Biochemist: The target is a pentatricopeptide repeat-containing protein from Pentapetalae: MVMKGLVPSVVTYNLLINGWCKNGDVDKAVTCLSRIVGEAREPNVITYTMLIGGLCNAGRIDDALMIWNNMAKIGCAPNRITFNTLVTGLCKCGRTAEAVVYLREMEEKGMKPEIPVYSAVMCALISKLNLPNAT

The starting binder is a nanobody, numbered sequentially along its chain: QVQLQESGGGLVQAGGSLRLSCAASGRTFSNYRMGWFRQAPGTEREFVAAILWSNGRTYYADSVKGRFTISIDKAKNTVYLQMNSLKPEDTAVYYCAALRLNSLYGLYQYWGQGTQVTVSS

Co-folded model of the target and the binder:
Amino acid sequence: MVMKGLVPSVVTYNLLINGWCKNGDVDKAVTCLSRIVGEAREPNVITYTMLIGGLCNAGRIDDALMIWNNMAKIGCAPNRITFNTLVTGLCKCGRTAEAVVYLREMEEKGMKPEIPVYSAVMCALISKLNLPNAT
Amino acid sequence: QVQLQESGGGLVQAGGSLRLSCAASGRTFSNYRMGWFRQAPGTEREFVAAILWSNGRTYYADSVKGRFTISIDKAKNTVYLQMNSLKPEDTAVYYCAALRLNSLYGLYQYWGQGTQVTVSS
């Protein structure tokens, strides 16, 4: 029996990563990334975007930023979805000033943010105005 | 102190060939993935090829598949990129990079300074 067609592609790993992230198993999703590189494959923008989203949802925003910075080093350019994912994640974690910086970068790169992304930033900014003494 | 030093770049006519070398030093690389990346002026850096040091398993970007070959000479601690059927769009600075396989987020820890490849039409 020839098993050649059963070797996972990056597309197959991306499906697994998506499933693990949806279940909240972000450590298993990160393990899939390690398998991609250990099988001499190259992760793509979809791979990194899903991991950023999963890490943000797990409250691990600094790990998500680590992946973001790696994308820059290897020239894996963030797309609109990557930016939306990070900006929304930063807002949810209360890091609204940083979210504004990335939103501005998105616009400077010629990517028009979607209305839900603008709304997330605006809602986060309004929340900070309504809680000026939240220490 | 890990060092990656590229060499072998230069000017070549379209359809020609070049071989790039990446001399690696400063540690044992048996648990590393070695890669080649390239960057043309005004563009983002781009993945070209990767090889696992231990077993020689390779992976290529679609744009170079069938034209480029990555290889390792373990005795010389050197990674090669054989580039055949070169096209003007292959013009770029080529970088060697090293990634430790137990890295959690697939981060390349070490990068060379780059070598210029120019393909004239």
């Amino acid at each position: 029996m020839v098993m050649k067609g059963l070797v996972p592609s990056v597309v197959t790993y991306n499906l697994l990563i998506n499933g693990w992230c949806k279940n909240g198993d972000v450590d298993k999703a990160v393990t899939c990334l390690s398998r991609i590189v250990g099988e001499a494959r190259e992760p793509n923008v979809i791979t990194y975007t899903m991991l950023i989203g999963g890490l943000c949802n797990a409250g691990r925003i600094d790990d998500a930023l680590m992946i973001w910075n790696n994308m820059a080093k290897i020239g894996c350019a963030p797309n609109r979805i990557t930016f939306n994912t990070l900006v929304t994640g930063l807002c949810k974690c209360g890091r609204t000033a940083e979210a504004v910086v990335y939103l501005r970068e998105m616009e400077e790169k010629g990517m028009k943010p979607e209305i839900p992304v603008y709304s997330a930033v605006m809602c986060a900014l309004i929340s900070k105005l309504n809680l000026p003494n939240a220490t | 102190q890990v060092q990656l030093q590229e060499s072998g770049g230069g000017l070549v006519q379209a359809g020609g060939s070049l071989r790039l070398s990446c001399a690696a030093s400063g540690r044992t690389f048996s648990n590393y993935r070695m890669g080649w990346f390239r960057q043309a002026p005004g563009t983002e850096r781009e993945f070209v090829a990767a090889i696992l040091w231990s077993n020689g398993r390779t992976y290529y970007a679609d744009s170079v598949k069938g034209r480029f070959t990555i290889s390792i000479d373990k005795a010389k601690n050197t990674v090669y990129l054989q580039m055949n059927s070169l096209k003007p769009e292959d013009t770029a600075v080529y970088y060697c990079a090293a990634l430790r396989l137990n890295s959690l987020y697939g981060l390349y820890q070490y990068w060379g300074q780059g070598t210029q490849v120019t393909v004239s039409s």

Structural biologist: All structures and binding effects here are computed predictions, untested by experiment.

Biochemist: If Arg33Tyr in CDR1 and Tyr105Glu in CDR3 were the only changes to the starting binder, would binding remain the same?

Structural biologist: No, predicted binding falls sharply. Binder Arg33 originally forms a salt bridge with target Glu42 and hydrogen bonds to the target backbone at Val37 and Arg41. Binder Tyr105 rests against target Val30, Asp63, Met66 and Ile67. The mutant cannot be placed reliably, and neither mutation can be blamed alone.

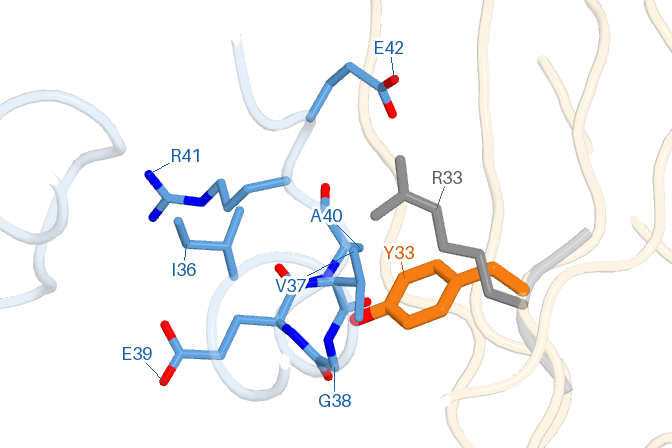
Arg33Tyr is overlaid on the earlier pose, with the old side chain gray, the new one orange and target residues, including Val37, Arg41 and Glu42, blue. The close-ups each come from a single predicted structure, whose polar contacts are dashed; the text goes by what most predictions agree on, which may be fewer bonds.

Biochemist: Would Tyr105Trp strengthen the binder's grip?

Structural biologist: No, modelled binding stays roughly level. Tryptophan keeps the packing and reaches target Leu55, but gives up tyrosine's hydrogen bonds to target Arg60 and Asp63. Binder Tyr108 also loses touch with target Ile74. The starting design remains the current lead.

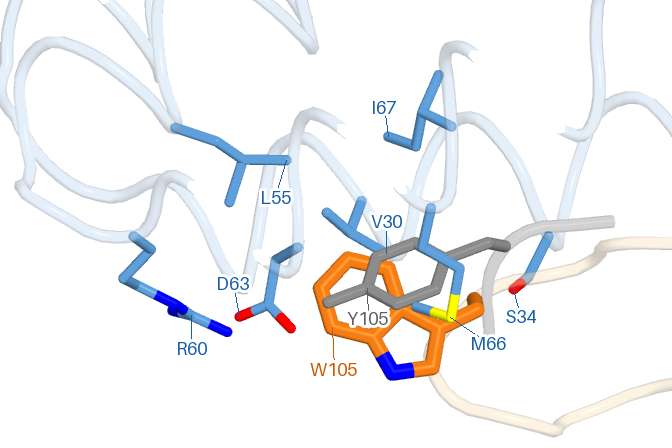
Tyr105Trp is shown with target Val30, Leu55 and Met66.

Biochemist: How does Tyr105Arg affect the thermodynamic favourability of binding?

Structural biologist: It is predicted to go down. Arginine gains a salt bridge with target Asp63 but loses target Val30 and Ile67, while binder Leu104, Leu107 and Tyr108 also shed contacts. The charge pair apparently cannot repay the lost hydrophobic packing.

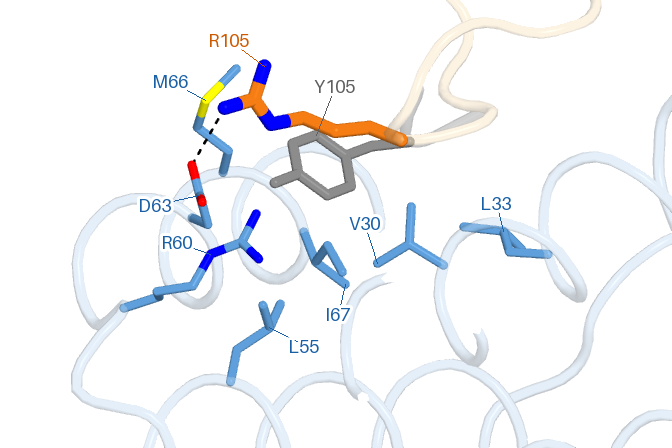
Tyr105Arg is shown with target Arg60, Asp63 and Met66.

Biochemist: Would the Tyr105Leu design bind better or worse than the current lead?

Structural biologist: Neither; it is predicted to bind similarly and is not adopted. Leucine covers the same target residues that tyrosine lies against, though binder Leu104 leaves target Val30. This suggests that nonpolar bulk matters more here than the ring or its hydrogen bonds.

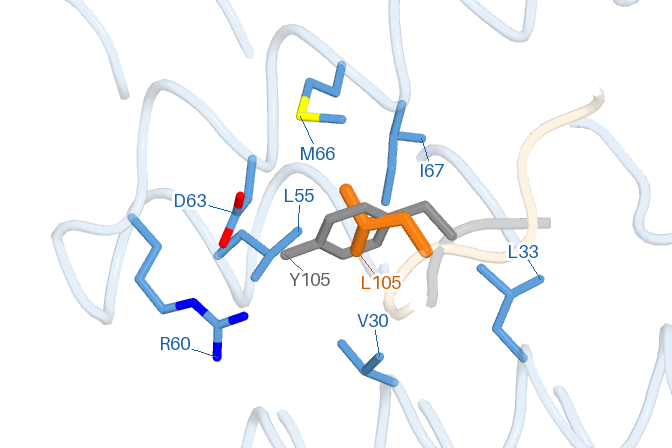
Tyr105Leu is shown with target Val30, Met66 and Ile67.

Biochemist: With only Leu107Ser, also in CDR3, would binding remain the same?

Structural biologist: No, a large decrease is expected. Leucine lies against Met66 and Asn70 on a target helix, and small, polar serine probably cannot replace that surface. The mutant has no dependable binding position.

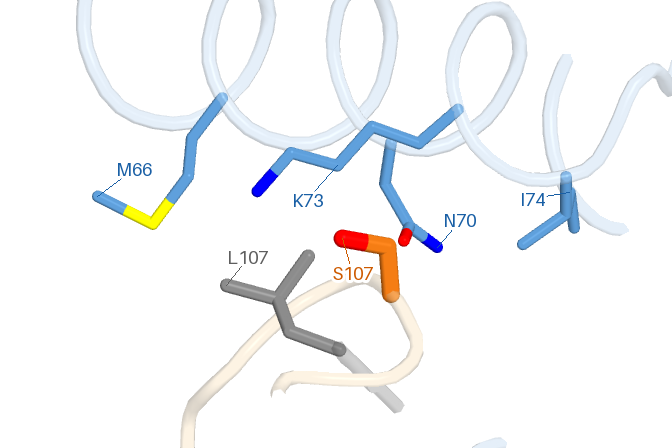
Leu107Ser is overlaid on the earlier pose beside target Met66 and Asn70.

Biochemist: Would Leu107His tighten the grip?

Structural biologist: No, the predicted grip is far weaker, again without a trustworthy complex. Histidine offers more bulk than serine but is flat and polar, so size alone seems insufficient beside target Met66 and Asn70.

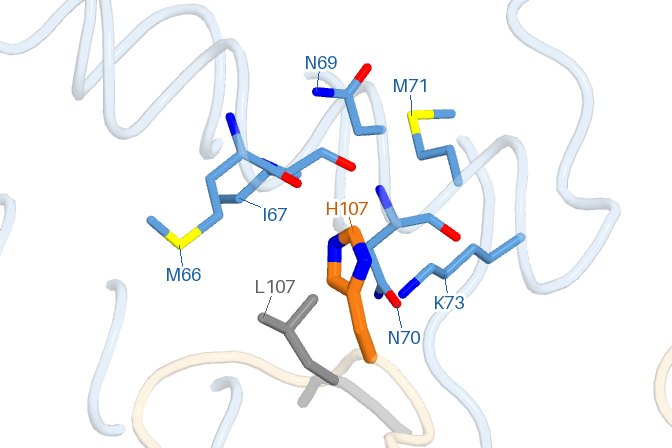
Leu107His is overlaid on the earlier pose beside target Met66, Ile67 and Asn70.

Biochemist: What does Tyr108His, next along the loop, do to the favourability of binding?

Structural biologist: It drops steeply in the prediction. Tyrosine touches target Ile74, while histidine's contacts are unknown because the binder's placement becomes uncertain. Tyr105Trp loses that same contact harmlessly, so the contact alone does not explain this.

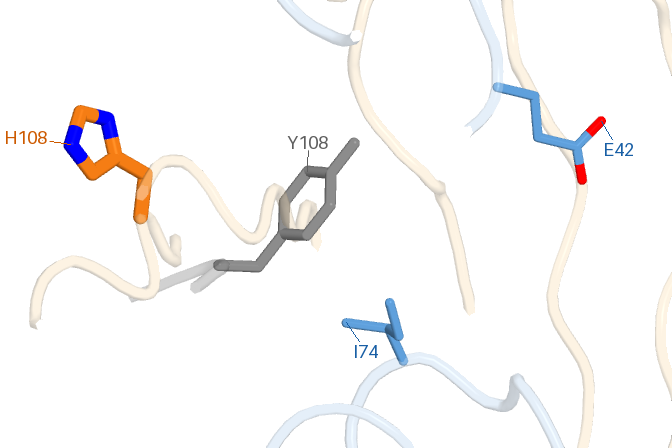
Tyr108His is shown with target Glu42 and Ile74.

Biochemist: Would Tyr105Phe with Leu107Lys bind better or worse?

Structural biologist: Far worse, as modelled, with no reliable arrangement to inspect. Phenylalanine removes the hydroxyl near target Arg60 and Asp63, and lysine puts charge where leucine meets target Met66. The single mutations make lysine the likelier cause, but it is not isolated.

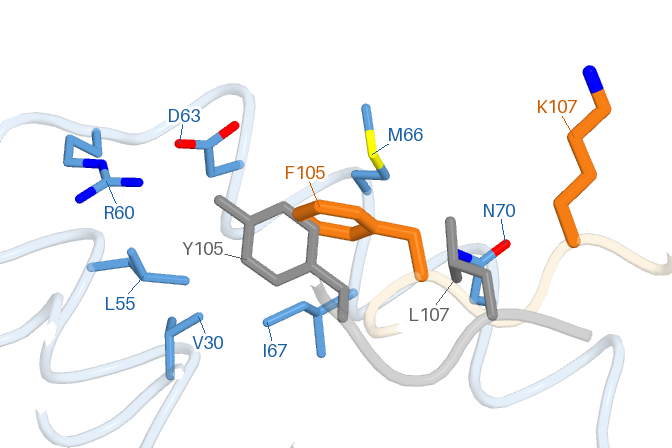
Tyr105Phe and Leu107Lys are shown with target Asp63, Met66 and Asn70.

Biochemist: If Leu104Arg in CDR3 were the only difference, would binding stay the same?

Structural biologist: No, it is predicted to increase, and this becomes the current lead. Leucine's contact with target Val30 gives way to a salt bridge with target Asp27, and binder Tyr105 now reaches target Leu55. These gains plausibly outweigh repulsion from nearby target Arg60.

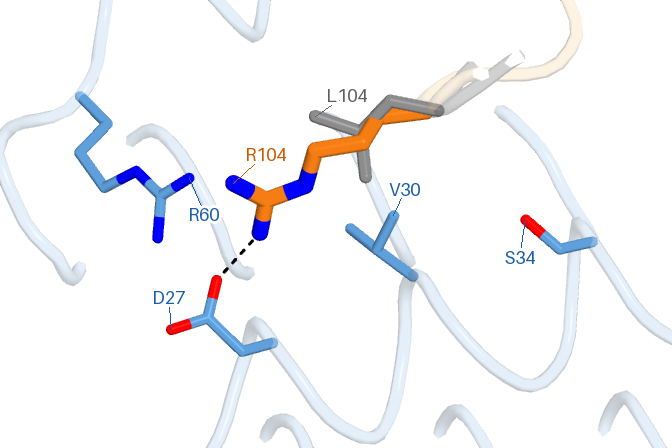
Leu104Arg is shown with target Asp27, Val30 and Arg60.

Biochemist: Would adding Tyr105Ile and Leu107Thr strengthen that lead's grip?

Structural biologist: No, the computed grip weakens greatly. Isoleucine loses target Val30 and Leu55 along with tyrosine's hydrogen bonds, while threonine keeps target Asn70 but loses Met66. A backbone hydrogen bond to Asn70 shifts from binder Gly106 to Tyr108. Both shorter side chains cover less hydrophobic surface, and either could be responsible.

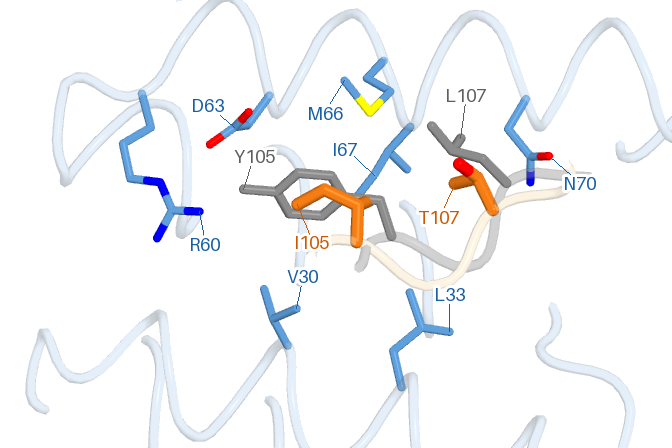
Tyr105Ile and Leu107Thr are shown with target Val30, Met66 and Asn70.

Biochemist: How is the favourability of binding affected by Gly106Pro in CDR3?

Structural biologist: It goes up in the model, so proline joins Arg104 in the current lead. Glycine offers a backbone hydrogen bond to target Asn70, whereas proline nestles against target Leu33, Ser34 and Val37. Binder Leu101 and Leu107 gain target Val37 and Ile67 respectively, although binder Tyr108 leaves Ile74. Proline may both fill space and stiffen the loop.

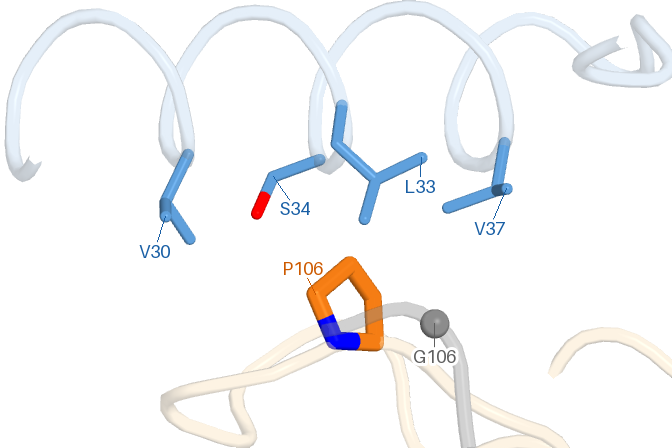
Gly106Pro is shown with target Leu33, Ser34 and Val37.

Biochemist: Would Tyr59Arg in CDR2 with Tyr105Leu bind better or worse than the current lead?

Structural biologist: Better, by prediction, and both are carried forward. Binder Arg59 keeps target Ala40, loses tyrosine's packing against Arg41 and Glu42, and sits near Arg41's like charge. Binder Leu105 holds target Val30, Asp63 and Met66 without tyrosine's hydrogen bonds. Those changes hardly explain a gain, but binder Arg104 now pairs with target Asp63, and binder Leu101 reaches target Gly38. The benefit may be indirect, and neither mutation earns sole credit.

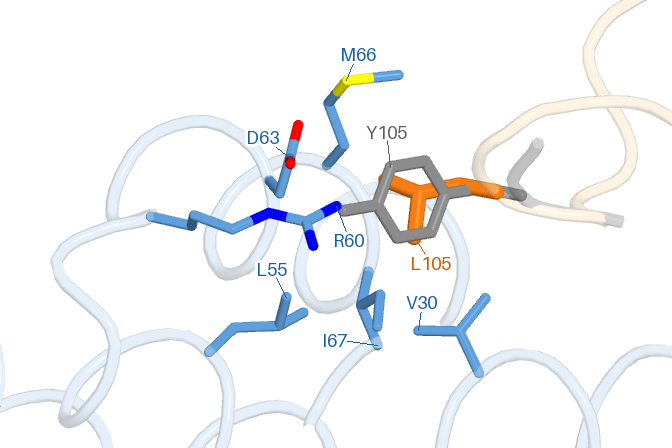
Tyr105Leu is shown with target Val30, Asp63 and Met66.

Biochemist: With Leu99Glu in CDR3 as the only further change, would binding hold steady?

Structural biologist: No, predicted binding decreases greatly. Leucine sits against target Val37, which glutamate only grazes, and binder Arg33 loses its hydrogen bond to that valine's backbone. A carboxylate seems poorly suited to this nonpolar spot.

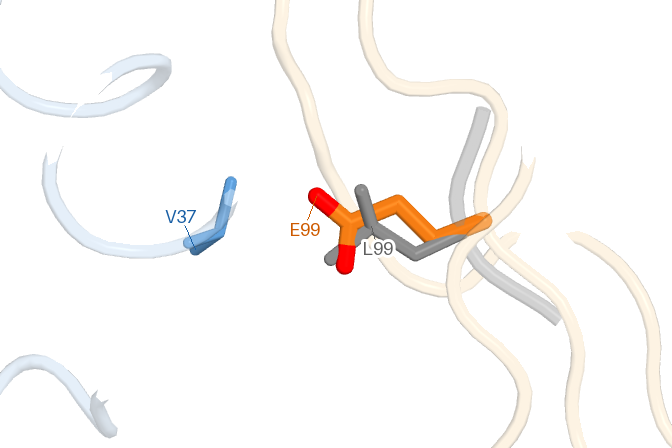
Leu99Glu is shown with target Val37.

Biochemist: Would Arg59Leu with Asn102Ser in CDR3 strengthen the grip?

Structural biologist: No, expected binding stays about where it is, so the current lead stands. Leucine lies along target Ala40, Arg41 and Glu42 and removes the like-charge pairing. Neither residue at binder position 102 touches the target consistently. The added contacts bring no evident benefit, suggesting position 59 is tolerant.

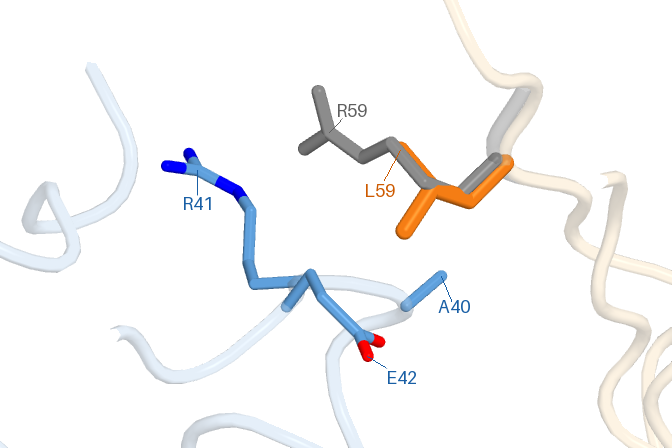
Arg59Leu is shown with target Ala40, Arg41 and Glu42.

Biochemist: How do Leu107Val and Tyr108Leu together affect the favourability of binding?

Structural biologist: It is predicted to fall a long way. Valine keeps target Asn70 but misses Met66 and Ile67. Binder Leu108 retains the backbone hydrogen bond to Asn70 and touches target Ile74, while binder Leu52 and Arg57 lose target Ala40. Valine may be too short, though removing the tyrosine could also matter.

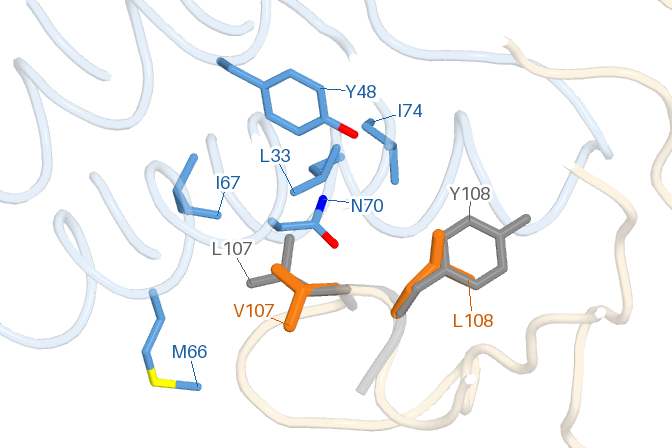
Leu107Val and Tyr108Leu are shown with target Met66, Ile67, Asn70 and Ile74.

Biochemist: Would Arg104Phe with Leu105Ala bind better or worse?

Structural biologist: Much worse, according to the prediction. Phenylalanine touches target Val30, Arg60 and Asp63 but forfeits the salt bridge. Alanine scarcely reaches target Val30 and Met66, which leucine covers. Lost charge pairing and lost packing may both contribute.

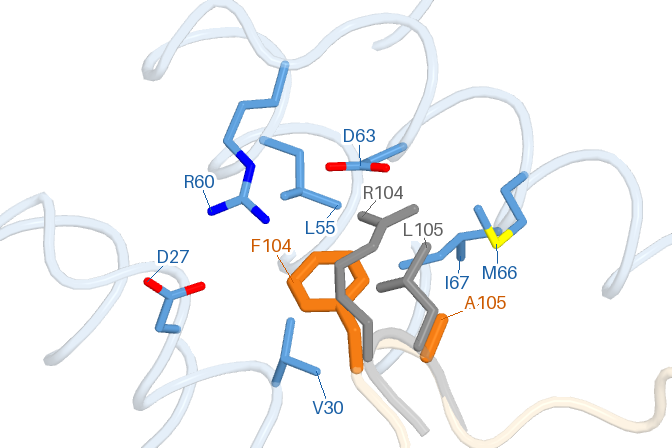
Arg104Phe and Leu105Ala are shown with target Val30, Asp63 and Met66.

Biochemist: If Pro106Leu were the only difference from the current lead, would binding remain the same?

Structural biologist: No, modelled binding drops sharply. Leucine keeps target Leu33 and Ser34 but trades Val37 for Val30. Binder Leu105 loses Val30, and binder Leu101 loses target Gly38. A larger residue without proline's backbone constraint probably unsettles its neighbours.

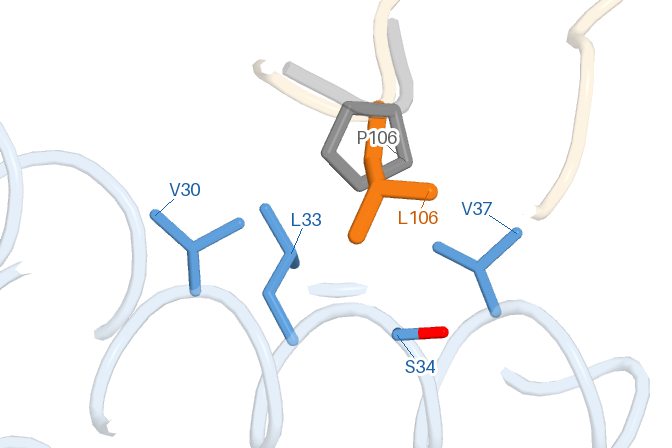
Pro106Leu is shown with target Val30, Leu33, Ser34 and Val37.

Biochemist: Which design comes out best overall?

Structural biologist: The one carrying Tyr59Arg, Leu104Arg, Tyr105Leu and Gly106Pro, which has a confidently modelled interface and is predicted to bind far better than the start.

Its sequence is: QVQLQESGGGLVQAGGSLRLSCAASGRTFSNYRMGWFRQAPGTEREFVAAILWSNGRTRYADSVKGRFTISIDKAKNTVYLQMNSLKPEDTAVYYCAALRLNSRLPLYQYWGQGTQVTVSS

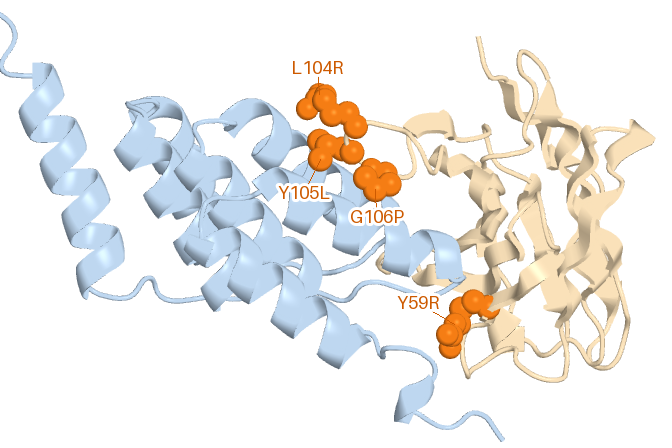
The final complex shows the target in pale blue and the binder in pale orange, with side chains that differ from the start as orange spheres.

Biochemist: What does this target want from a binder?

Structural biologist: The predictions favour a largely hydrophobic CDR3 fitted against the target's helices. That means binder Leu99 on target Val37, a compact proline at 106 against target Leu33, Ser34 and Val37, and leucine at 107 reaching target Met66, Ile67 and Asn70. Binder position 105 suits a sizeable hydrophobic residue, whether leucine, tyrosine or tryptophan, and 104 favours arginine within reach of a target aspartate. Binder Tyr108 is best retained, though the reason is unclear.

Outside that loop, the favoured design keeps binder Arg33 paired with target Glu42, and framework Phe37 and Trp111 against target Ile74, although none is mutated alone. Binder position 59 appears permissive. The predictions disfavour glutamate at 99, charge at 105, leucine at 106 and polar residues at 107. Shrinking 105 to alanine or 107 to valine also looks risky, but that evidence comes only from paired mutations.